Designing a minibinder against a bacterial DUF1284 domain-containing protein

Target, a DUF1284 domain-containing protein: MKDLSRRTVLKLGTVGLAGSALPALSSGSENTSKACDGLCNAALTLRAHQLLSVVCVLGGANCPLIESGKAKEILQRLGSDPTTAIRLMSNADEIPHYTKLGPSAKVSQDAQEVLNRKRDLDVLQRLGLAPGDTRRARYLYELLFKRIETLKGICAHDTQGWEGCPLAKSGAYERVRAKGWKTVVYLRTNQEREQYRRRSVQSADKDERLFVRPHHLMCLSCWYAGGKNRSPRSNDTLFEIWQRIRREPDVSITLVEGTCMACDCCDGFHPANGRCVHSCGLIRDYKKDLDVFQKLGLMPGATMKARELFALLFQRIPSTRDICAYGDGIERSEEWKICSGPDGNPGYAATRQTGIFN

Starting minibinder: MARPRRLVERLYRRLKRLQRFGATREQLAIFLRDSVADLEEIIDVVDDVDENSDDPAELRDAEEVWQRALAVRQEFLRFARAALA

Predicted starting complex, target first:
Amino acid sequence: MKDLSRRTVLKLGTVGLAGSALPALSSGSENTSKACDGLCNAALTLRAHQLLSVVCVLGGANCPLIESGKAKEILQRLGSDPTTAIRLMSNADEIPHYTKLGPSAKVSQDAQEVLNRKRDLDVLQRLGLAPGDTRRARYLYELLFKRIETLKGICAHDTQGWEGCPLAKSGAYERVRAKGWKTVVYLRTNQEREQYRRRSVQSADKDERLFVRPHHLMCLSCWYAGGKNRSPRSNDTLFEIWQRIRREPDVSITLVEGTCMACDCCDGFHPANGRCVHSCGLIRDYKKDLDVFQKLGLMPGATMKARELFALLFQRIPSTRDICAYGDGIERSEEWKICSGPDGNPGYAATRQTGIFN
Amino acid sequence: MARPRRLVERLYRRLKRLQRFGATREQLAIFLRDSVADLEEIIDVVDDVDENSDDPAELRDAEEVWQRALAVRQEFLRFARAALA
């Protein structure tokens, strides 16, 4: 129908689906970010002490300074999207109407609220933030675990007549902190990530075309083939992609911008939008990808046989130094201790001489 | 047509991942909203070519991109209906 506009066709399909299953999809609602929709990106407003208290709850302490239902709600939100915007608040500037105060949060609700107002301010002060400051959950929990090593001076006080939380010395906060901020803020459980890994391995084995981000061509060469590693890694499927290429040197590879099939099981892969939420993956490795595209003279979407693509790679990029030093931006990060990419990875050099198929 | 083609390919890859791994209602909702935004951008470019180009090759190229975009959308709608049934 040449008389029916393309926008009319688009609207008709959207209405059909919304009417059958998901009415909220067609509303055109308020917080529309293309990176993540309003269903995932609604800002979470927290009192600053709640940021801290949910860590104790996760560590098994039944913290009396946060309601358990509220703590569970917060933890559920944090376990679905590390990019959730969190607005930190304090009630310290409100006019209080205390009926009775005591030296401990156990004395009354008023005393507990005074302690929580102090804890709000202690947390904000240690983070170098102010009420109203809004940051991504990932940023806040990285910062929290960097700046607040123990609960002393926030939840545990040595001053007579100024008692803190009775569970402050339980070790619950410190145990969670020791495991790392990714135990608080994550996208998928380890079990879910393993299910993704299994299915991604099947795709690497069976798909007609492999989708690979450009710097992963180099990582295949660094780790496998001339790099001599022969075991899969838990956080990617590069080994399985390499096995496919060895078995079928003429398999088609499409170079992509952003996450690729090797990223499906990575803890930084966002399953709803396919984006990487790691700073290293989004910044460092994306810079490497762009530089590889430029040096190969290829655009995203370019499709070549693996044999031809690796021949071009080794012709145009003789060393990982040319790419990995650029991607880091600063001389070296700690991650390079395992591969020495910025200095020229010897596995890449060996693979360049003997081929990717060995 | 380079950017519209890349948008279509990215939507296709996202759809394949939803099919491969299964999709929650929230993931389907996010894809629908994002794909509408991308399709609107594709339509802007394709409609501009239709209105302003006399080159038959350019006109064919734009129509091809639109038909590929529409195919991805129809495949998504079929998948979403089946997943929600």
């Amino acid at each position: 129908m040449k008389d029916l506009s393309r926008r009319t066709v688009l609207k008709l399909g959207t209405v059909g689906l919304a009417g059958s299953a998901l009415p909220a999809l067609s509303s055109g609602s308020e917080n529309t970010s293309k990176a993540c929709d309003g269903l995932c990106n609604a800002a979470l407003t927290l009192r600053a002490h709640q940021l801290l208290s949910v860590v104790c709850v996760l560590g098994g302490a039944n913290c009396p300074l946060i309601e358990s239902g509220k703590a569970k709600e917060i933890l559920q939100r944090l376990g679905s999207d590390p990019t959730t915007a969190i607005r930190l608040m304090s009630n310290a500037d409100e006019i209080p109407h205390y009926t009775k105060l005591g030296p401990s949060a156990k004395v009354s609700q008023d005393a507990q609220e005074v302690l929580n107002r102090k804890r709000d301010l202690d947390v904000l002060q240690r983070l170098g933030l102010a009420p109203g400051d809004t940051r991504r959950a990932r940023y806040l929990y990285e910062l929290l675990f960097k700046r607040i090593e123990t609960l002393k001076g926030i939840c545990a006080h040595d001053t007579q007549g100024w008692e803190g939380c009775p569970l402050a010395k339980s070790g619950a906060y410190e145990r969670v902190r020791a495991k790392g901020w990714k135990t608080v803020v994550y996208l998928r459980t380890n079990q879910e990530r393993e299910q993704y890994r299994r299915r991604s391995v099947q795709s690497a084995d069976k798909d007609e075309r492999l989708f690979v981000r450009p710097h992963h061509l180099m990582c295949l060469s660094c780790w496998y083939a001339g790099g001599k590693n022969r075991s899969p890694r838990s956080n990617d499927t590069l080994f399985e992609i390499w096995q496919r290429i060895r078995r079928e040197p003429d398999v088609s590879i499409t170079l992509v911008e952003g996450t690729c099939m090797a990223c499906d099981c990575c803890d930084g892969f966002h399953p709803a939008n396919g984006r990487c939420v790691h700073s290293c993956g989004l910044i460092r490795d994306y810079k490497k990808d762009l530089d590889v595209f430029q040096k190969l003279g290829l655009m995203p979407g370019a499709t070549m046989k693996a044999r031809e693509l690796f021949a071009l790679l080794f012709q145009r990029i003789p060393s990982t130094r040319d790419i990995c030093a650029y991607g880091d931006g600063i001389e070296r990060s700690e991650e390079w201790k395992i591969c020495s990419g910025p200095d020229g990875n010897p596995g890449y050099a060996a693979t360049r001489q003997t081929g990717i198929f060995n | 047509m380079a950017r519209p083609r890349r948008l279509v390919e990215r939507l296709y890859r996202r759809l394949k991942r939803l099919q491969r791994f299964g999709a929650t209602r929230e993931q389907l909702a996010i894809f629908l909203r994002d794909s509408v935004a991308d399709l609107e951008e594709i339509i802007d470019v394709v409609d501009d070519v239709d209105e302003n180009s006399d080159d038959p090759a350019e006109l064919r190229d734009a129509e091809e991109v639109w038909q590929r975009a529409l195919a991805v959308r129809q495949e998504f709608l079929r998948f979403a209906r089946a997943a929600l049934a």

All structures and outcomes here are computed, so they are predictions about binding, with no measurement behind them.

What happens when the starting design, our first template, takes F21K, R25I and R33H together? Binder Phe21 rests against target Tyr196, Arg199 and Asp264, Arg25 grazes target Leu22, and Arg33 forms a salt bridge with target Asp37. The variant is expected to be a much weaker binder, and the template stays. No reliable pose emerges, so the new contacts are unknown. Losing the ring at position 21 or the salt bridge could contribute, but the trial cannot separate them.

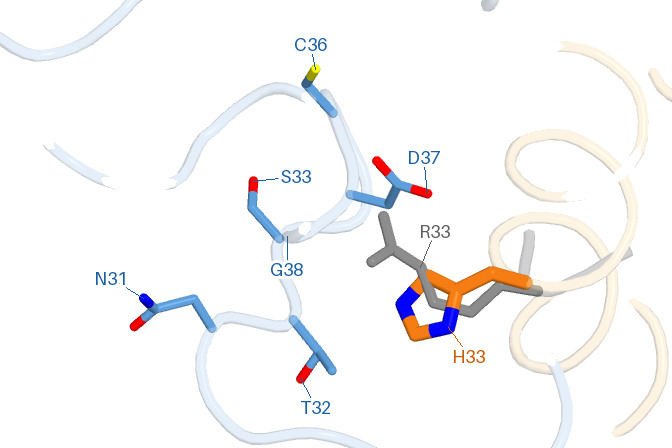
R33H, with the variant laid onto the template's pose near target Ser33, Cys36 and Asp37; the old side chain is gray, the new one orange and the target's residues blue. Each close-up shows one of several predicted models, with close polar atoms joined by dashes; the text goes by what most predictions agree on, which may be fewer bonds.

How do R13Y, Q27F and E40K fare? Binder Arg13 lies on target Phe211 and Val256 and hydrogen-bonds to the backbone of Thr259. Gln27 touches target Ala272, while Glu40 only brushes target Arg7 and Leu10. The modelled interaction gets weaker, and the mutations are dropped. Tyr13 adds contact with target Cys260 but lacks the hydrogen bond, and Phe27 reaches target Asn273. Lys40 puts a positive charge beside target Arg7, and that repulsion is a plausible cause.

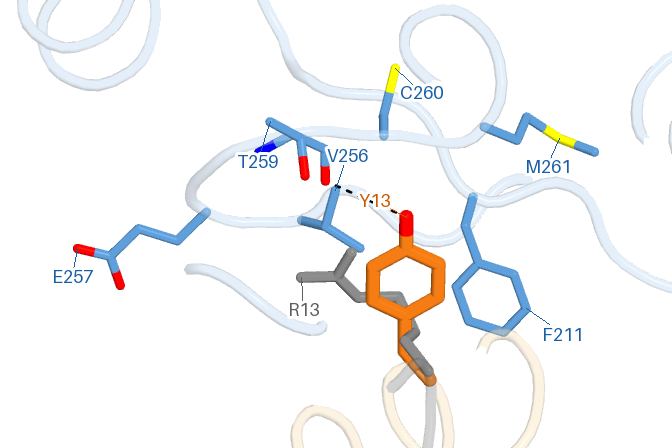
R13Y beside target Phe211, Val256, Thr259 and Cys260.

What if R13Y is paired with R6Q instead? Binder Arg6 leans on target Pro300, and Arg13 sits on target Phe211 and Val256 as before. This pair is computed to be favorable and becomes the template. Gln6 keeps the proline contact, while Tyr13 covers target Phe211, Val256 and Cys260 and hydrogen-bonds to the backbone of Met261. Binder Arg20 also gains a salt bridge to target Asp264. An aromatic ring may suit this largely nonpolar patch, though the credit belongs to the pair.

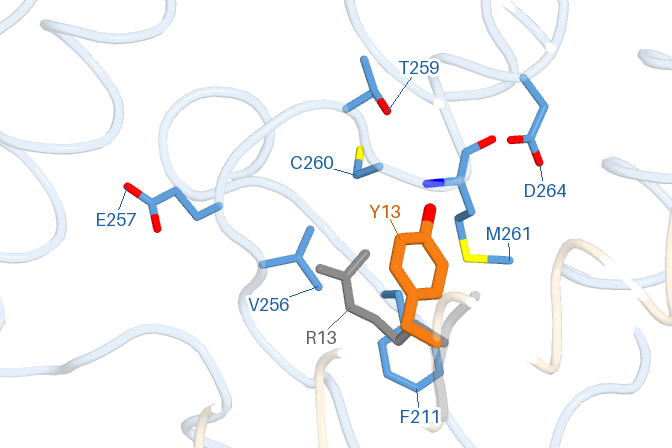
R13Y among target Phe211, Val256, Cys260 and Met261.

What does F21H do on its own? The binder's phenylalanine lies against target Tyr196, Arg199 and Asp264. The modelled interaction gets stronger, and His21 is carried forward. Histidine keeps those neighbors and adds hydrogen bonds to Arg199 and Asp264. Its ring nitrogens can donate and accept hydrogen bonds, which probably suits these charged side chains better than an all-carbon ring.

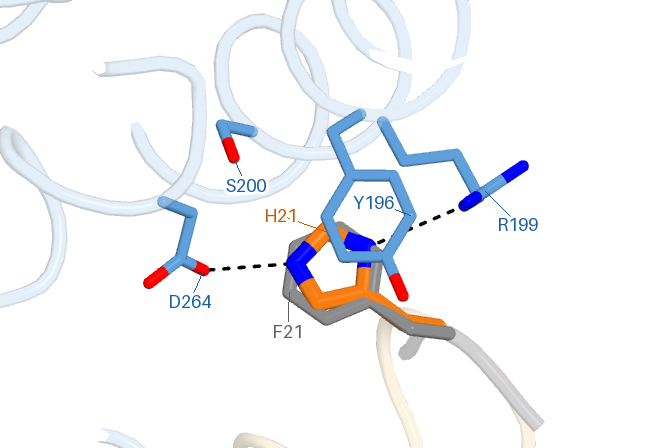
F21H with target Tyr196, Arg199, Ser200 and Asp264.

Where do E9S and R33K lead? In the template, binder Glu9 pairs with target Arg209 and touches Gly301, and binder Arg33 now lies along target Leu25. The result is expected to be a weaker binder and is set aside. Ser9 hardly reaches Gly301 and has no charge to offer Arg209, while Lys33 finds no lasting partner. Either loss could account for the decline.

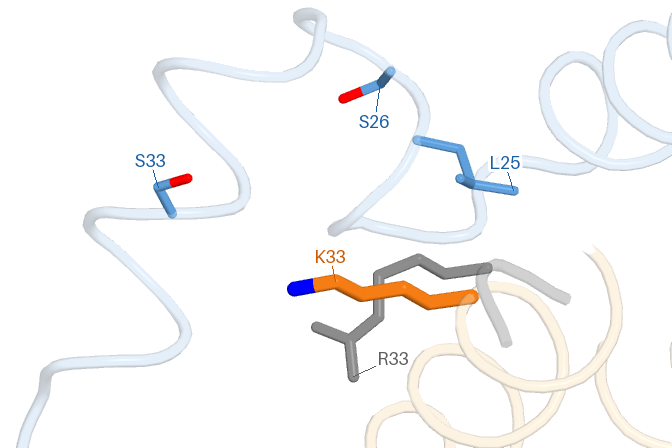
R33K near target Leu25, Ser26 and Ser33.

What follows from R20E with H21Y? Binder Arg20 forms salt bridges with target Asp207 and Asp264, hydrogen-bonds to Ser203 and lies against Arg199. His21 hydrogen-bonds to target Arg199 and Asp264. The pair is computed to be strongly unfavorable, leaving the template unchanged. Glu20 makes no stable contact, as might be expected of an acid facing aspartates. Tyr21 touches target Tyr196 and Phe269 and still bonds to Asp264, but loses Arg199. The charge reversal is the likelier culprit, although it is not isolated here.

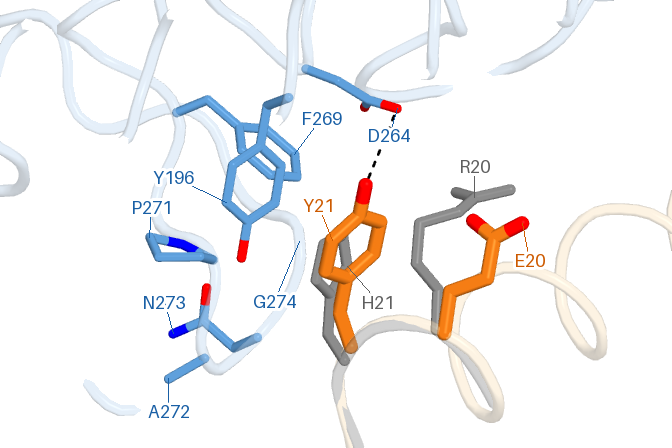
H21Y and R20E, with the old binder laid onto the new pose, near target Tyr196, Asp264 and Phe269.

How does V49T affect things? Binder Val49, in the second helix, has no consistent contact with the target. The modelled interaction is essentially unchanged, and valine stays. Threonine is similar in size and also makes no lasting contact, which probably explains the indifference.

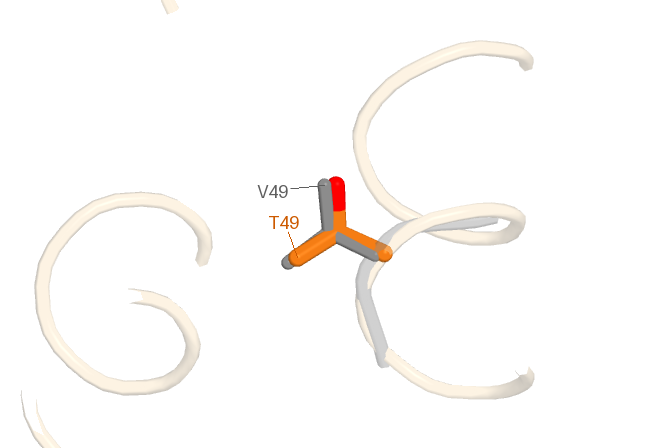
V49T, with no target residue close enough to be drawn.

What comes of combining Y12I, Y13H and L39M? Binder Tyr12 touches target Arg209 and Phe211. Tyr13 covers target Phe211, Val256 and Cys260, with hydrogen bonds to the backbone of Thr259 and Met261, and Leu39 meets target Leu10. This variant is expected to be a stronger binder and becomes the template. Ile12 retains only Phe211, His13 keeps the packing without the hydrogen bonds, and Met39 still meets Leu10. Elsewhere, binder Glu9 gains contact with target Thr254 and binder Arg17 settles against target Asp264. Smaller side chains may let the first helix seat better, but the contacts give no clear explanation.

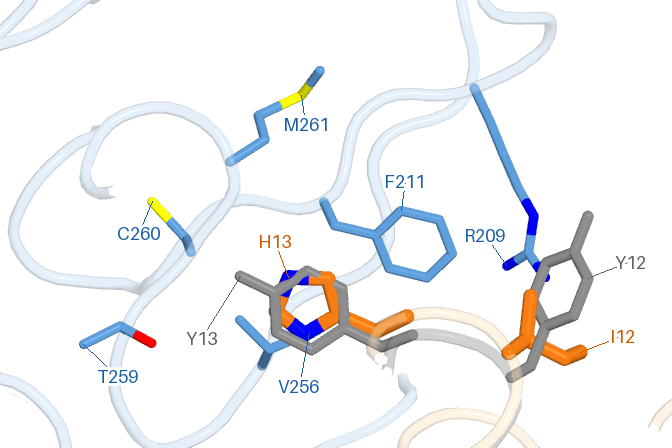
Y13H and Y12I near target Arg209, Phe211, Val256 and Cys260.

What is the effect of Q6I, E9W and H21Y? Binder Gln6 touches target Met299 and Pro300, Glu9 pairs with target Arg209 and touches Thr254 and Gly301, and His21 bonds to target Arg199 and Asp264. The set is computed to be unfavorable and is not kept. Ile6 holds only Pro300. Trp9 spreads over target Arg209, Phe211, Thr254 and Gly301 and bonds to the Gly301 backbone, but cannot form the salt bridge. Tyr21 again lacks the hydrogen bond to Arg199. The added surface may not make up for these lost polar interactions.

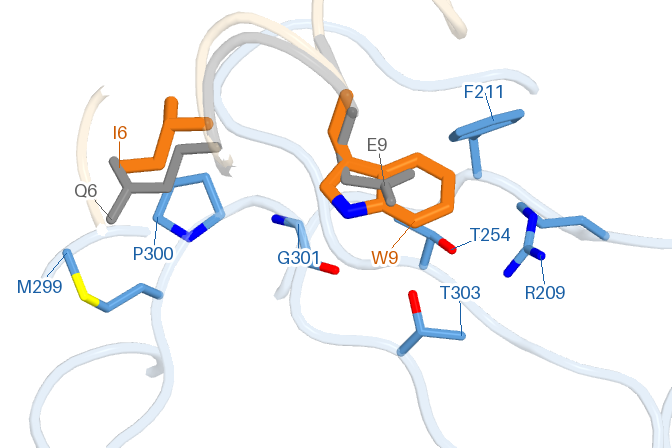
E9W and Q6I near target Arg209, Phe211, Thr254, Pro300 and Gly301.

How does the template respond to I12M and L28W? Binder Ile12 rests on target Phe211, and Leu28 just skims target Leu22. The modelled interaction gets weaker, so both are discarded. Met12 still touches Phe211, Trp28 finds no steady hold, and binder Arg73 loses its hydrogen bond to the backbone of target Leu10. The bulky tryptophan might disturb the binder's helices, but the cause is uncertain.

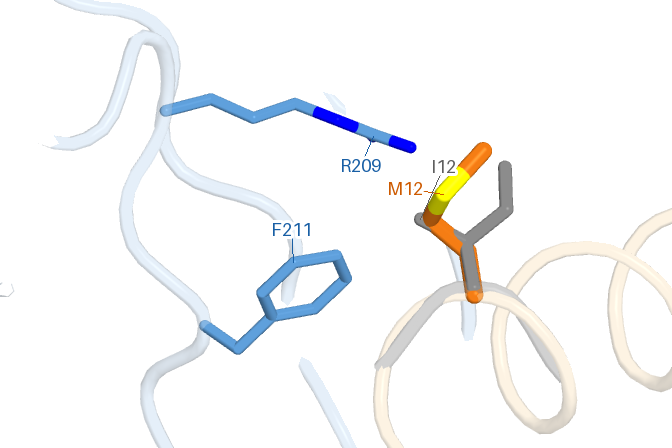
I12M beside target Arg209 and Phe211.

What about R17E, D44W and R68K? Binder Arg17 forms a salt bridge with target Asp264, hydrogen-bonds to Thr259 and the Cys260 backbone, and lies against Phe269. Asp44 pairs with target Arg7, and Arg68 sits near the similarly charged target Arg209. The variant is expected to be a far weaker binder, and the template stands. The pose is too uncertain for new contacts to be read. An acid beside Asp264 and the loss of the Arg7 pairing are both likely liabilities, while R68K preserves the charge.

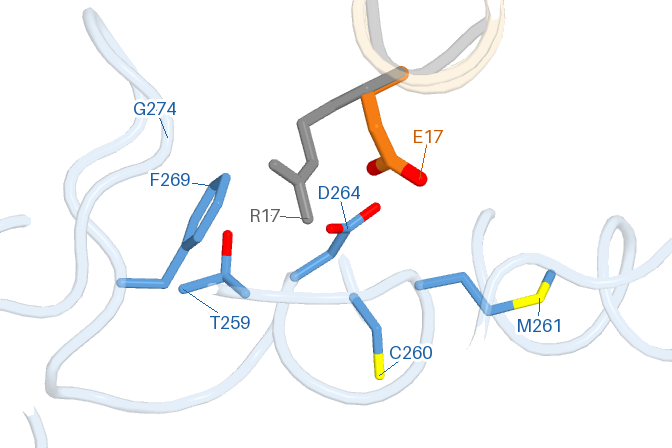
R17E, with the variant laid onto the template's pose, near target Thr259, Cys260, Asp264 and Phe269.

What do Q27H and L32V bring? Binder Gln27 hydrogen-bonds to the backbone of target Pro271 and touches Ala272, while Leu32 meets target Leu17. The pair is computed to be roughly neutral and is not adopted. His27 lies against Pro271 and Ala272 without the hydrogen bond, and Val32 trades Leu17 for target Leu25. These exchanges may simply be of similar worth.

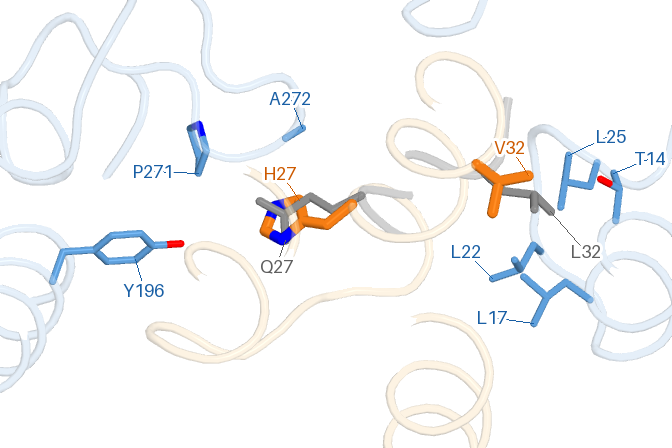
Q27H and L32V near target Leu17, Leu25, Pro271 and Ala272.

How do E26F and E63D compare with the template? Binder Glu26 has no regular partner on the target, and Glu63 forms a salt bridge with target Arg6. The modelled interaction stays about level, and the template is retained. Phe26 picks up target Leu25, while the shorter Asp63 loses its hold on Arg6. The changes may cancel, or the bridge may matter little because binder Asp47 and Asp50 also pair with that arginine.

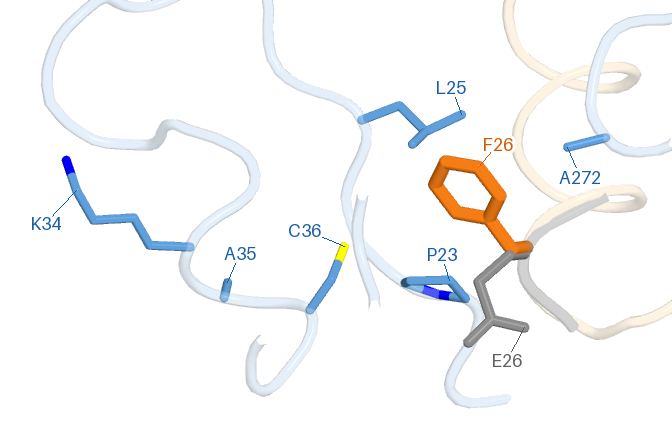
E26F near target Pro23, Leu25 and Ala272.

What does R20S do alone? Binder Arg20 bridges target Asp207 and Asp264 and hydrogen-bonds to Ser203 and, through its backbone, to Arg199. The mutation is computed to be strongly unfavorable, so arginine stays. Ser20 keeps only the bond to Ser203. Binder His21 also loses its bond to target Arg199, and Ile12 comes off target Phe211. Together with the R20E trial, this suggests that a long, positive side chain here anchors the first helix.

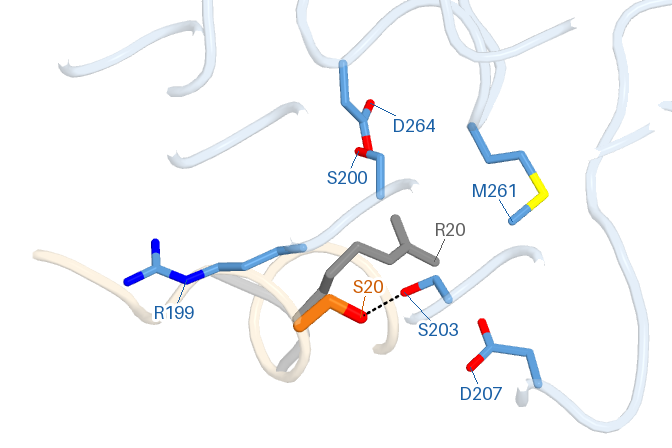
R20S among target Arg199, Ser203, Asp207 and Asp264.

The best design carries R6Q, Y12I, R13H, F21H and L39M relative to the start. It has a confidently modelled interface and is expected to be a much stronger binder than the starting design.

Final minibinder: MARPRQLVERLIHRLKRLQRHGATREQLAIFLRDSVADMEEIIDVVDDVDENSDDPAELRDAEEVWQRALAVRQEFLRFARAALA

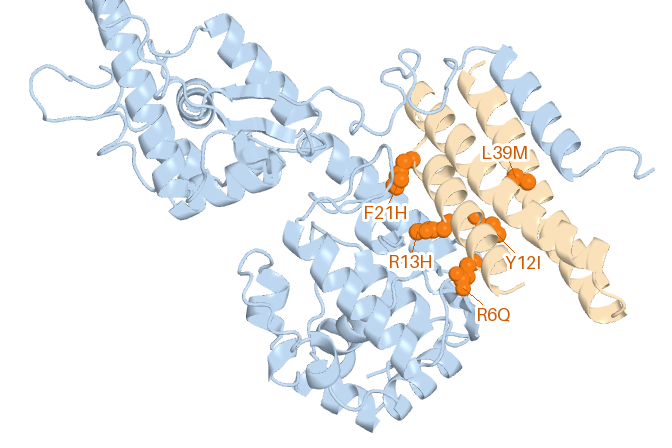
The whole final complex, with the target pale blue, the binder pale orange and side chains that differ from the start as orange spheres.

The predictions favor a first helix that matches the charged patch around target Asp207 and Asp264. The clearest evidence, from single mutations, supports arginine at binder position 20 and histidine at 21, whose ring can hydrogen-bond to both target Arg199 and Asp264. Combined mutations also point to keeping Arg17 against target Asp264 and Glu9 against target Arg209. The best design meets target Phe211 with the moderately sized Ile12 and His13, and target Pro300 with Gln6, though none of these was tested alone.

On the other helices, the models place nonpolar binder residues such as Val36, Met39, Ile43, Phe76 and Leu77 against target Leu10 or Leu17, and acids at 44, 47 and 50 against target Arg6 or Arg7. Most of these were never varied. The predictions argue against acids at binder positions 17 and 20, a short side chain at 20, lysine or tyrosine at 21, a positive charge beside target Arg7, and added bulk that sacrifices a salt bridge.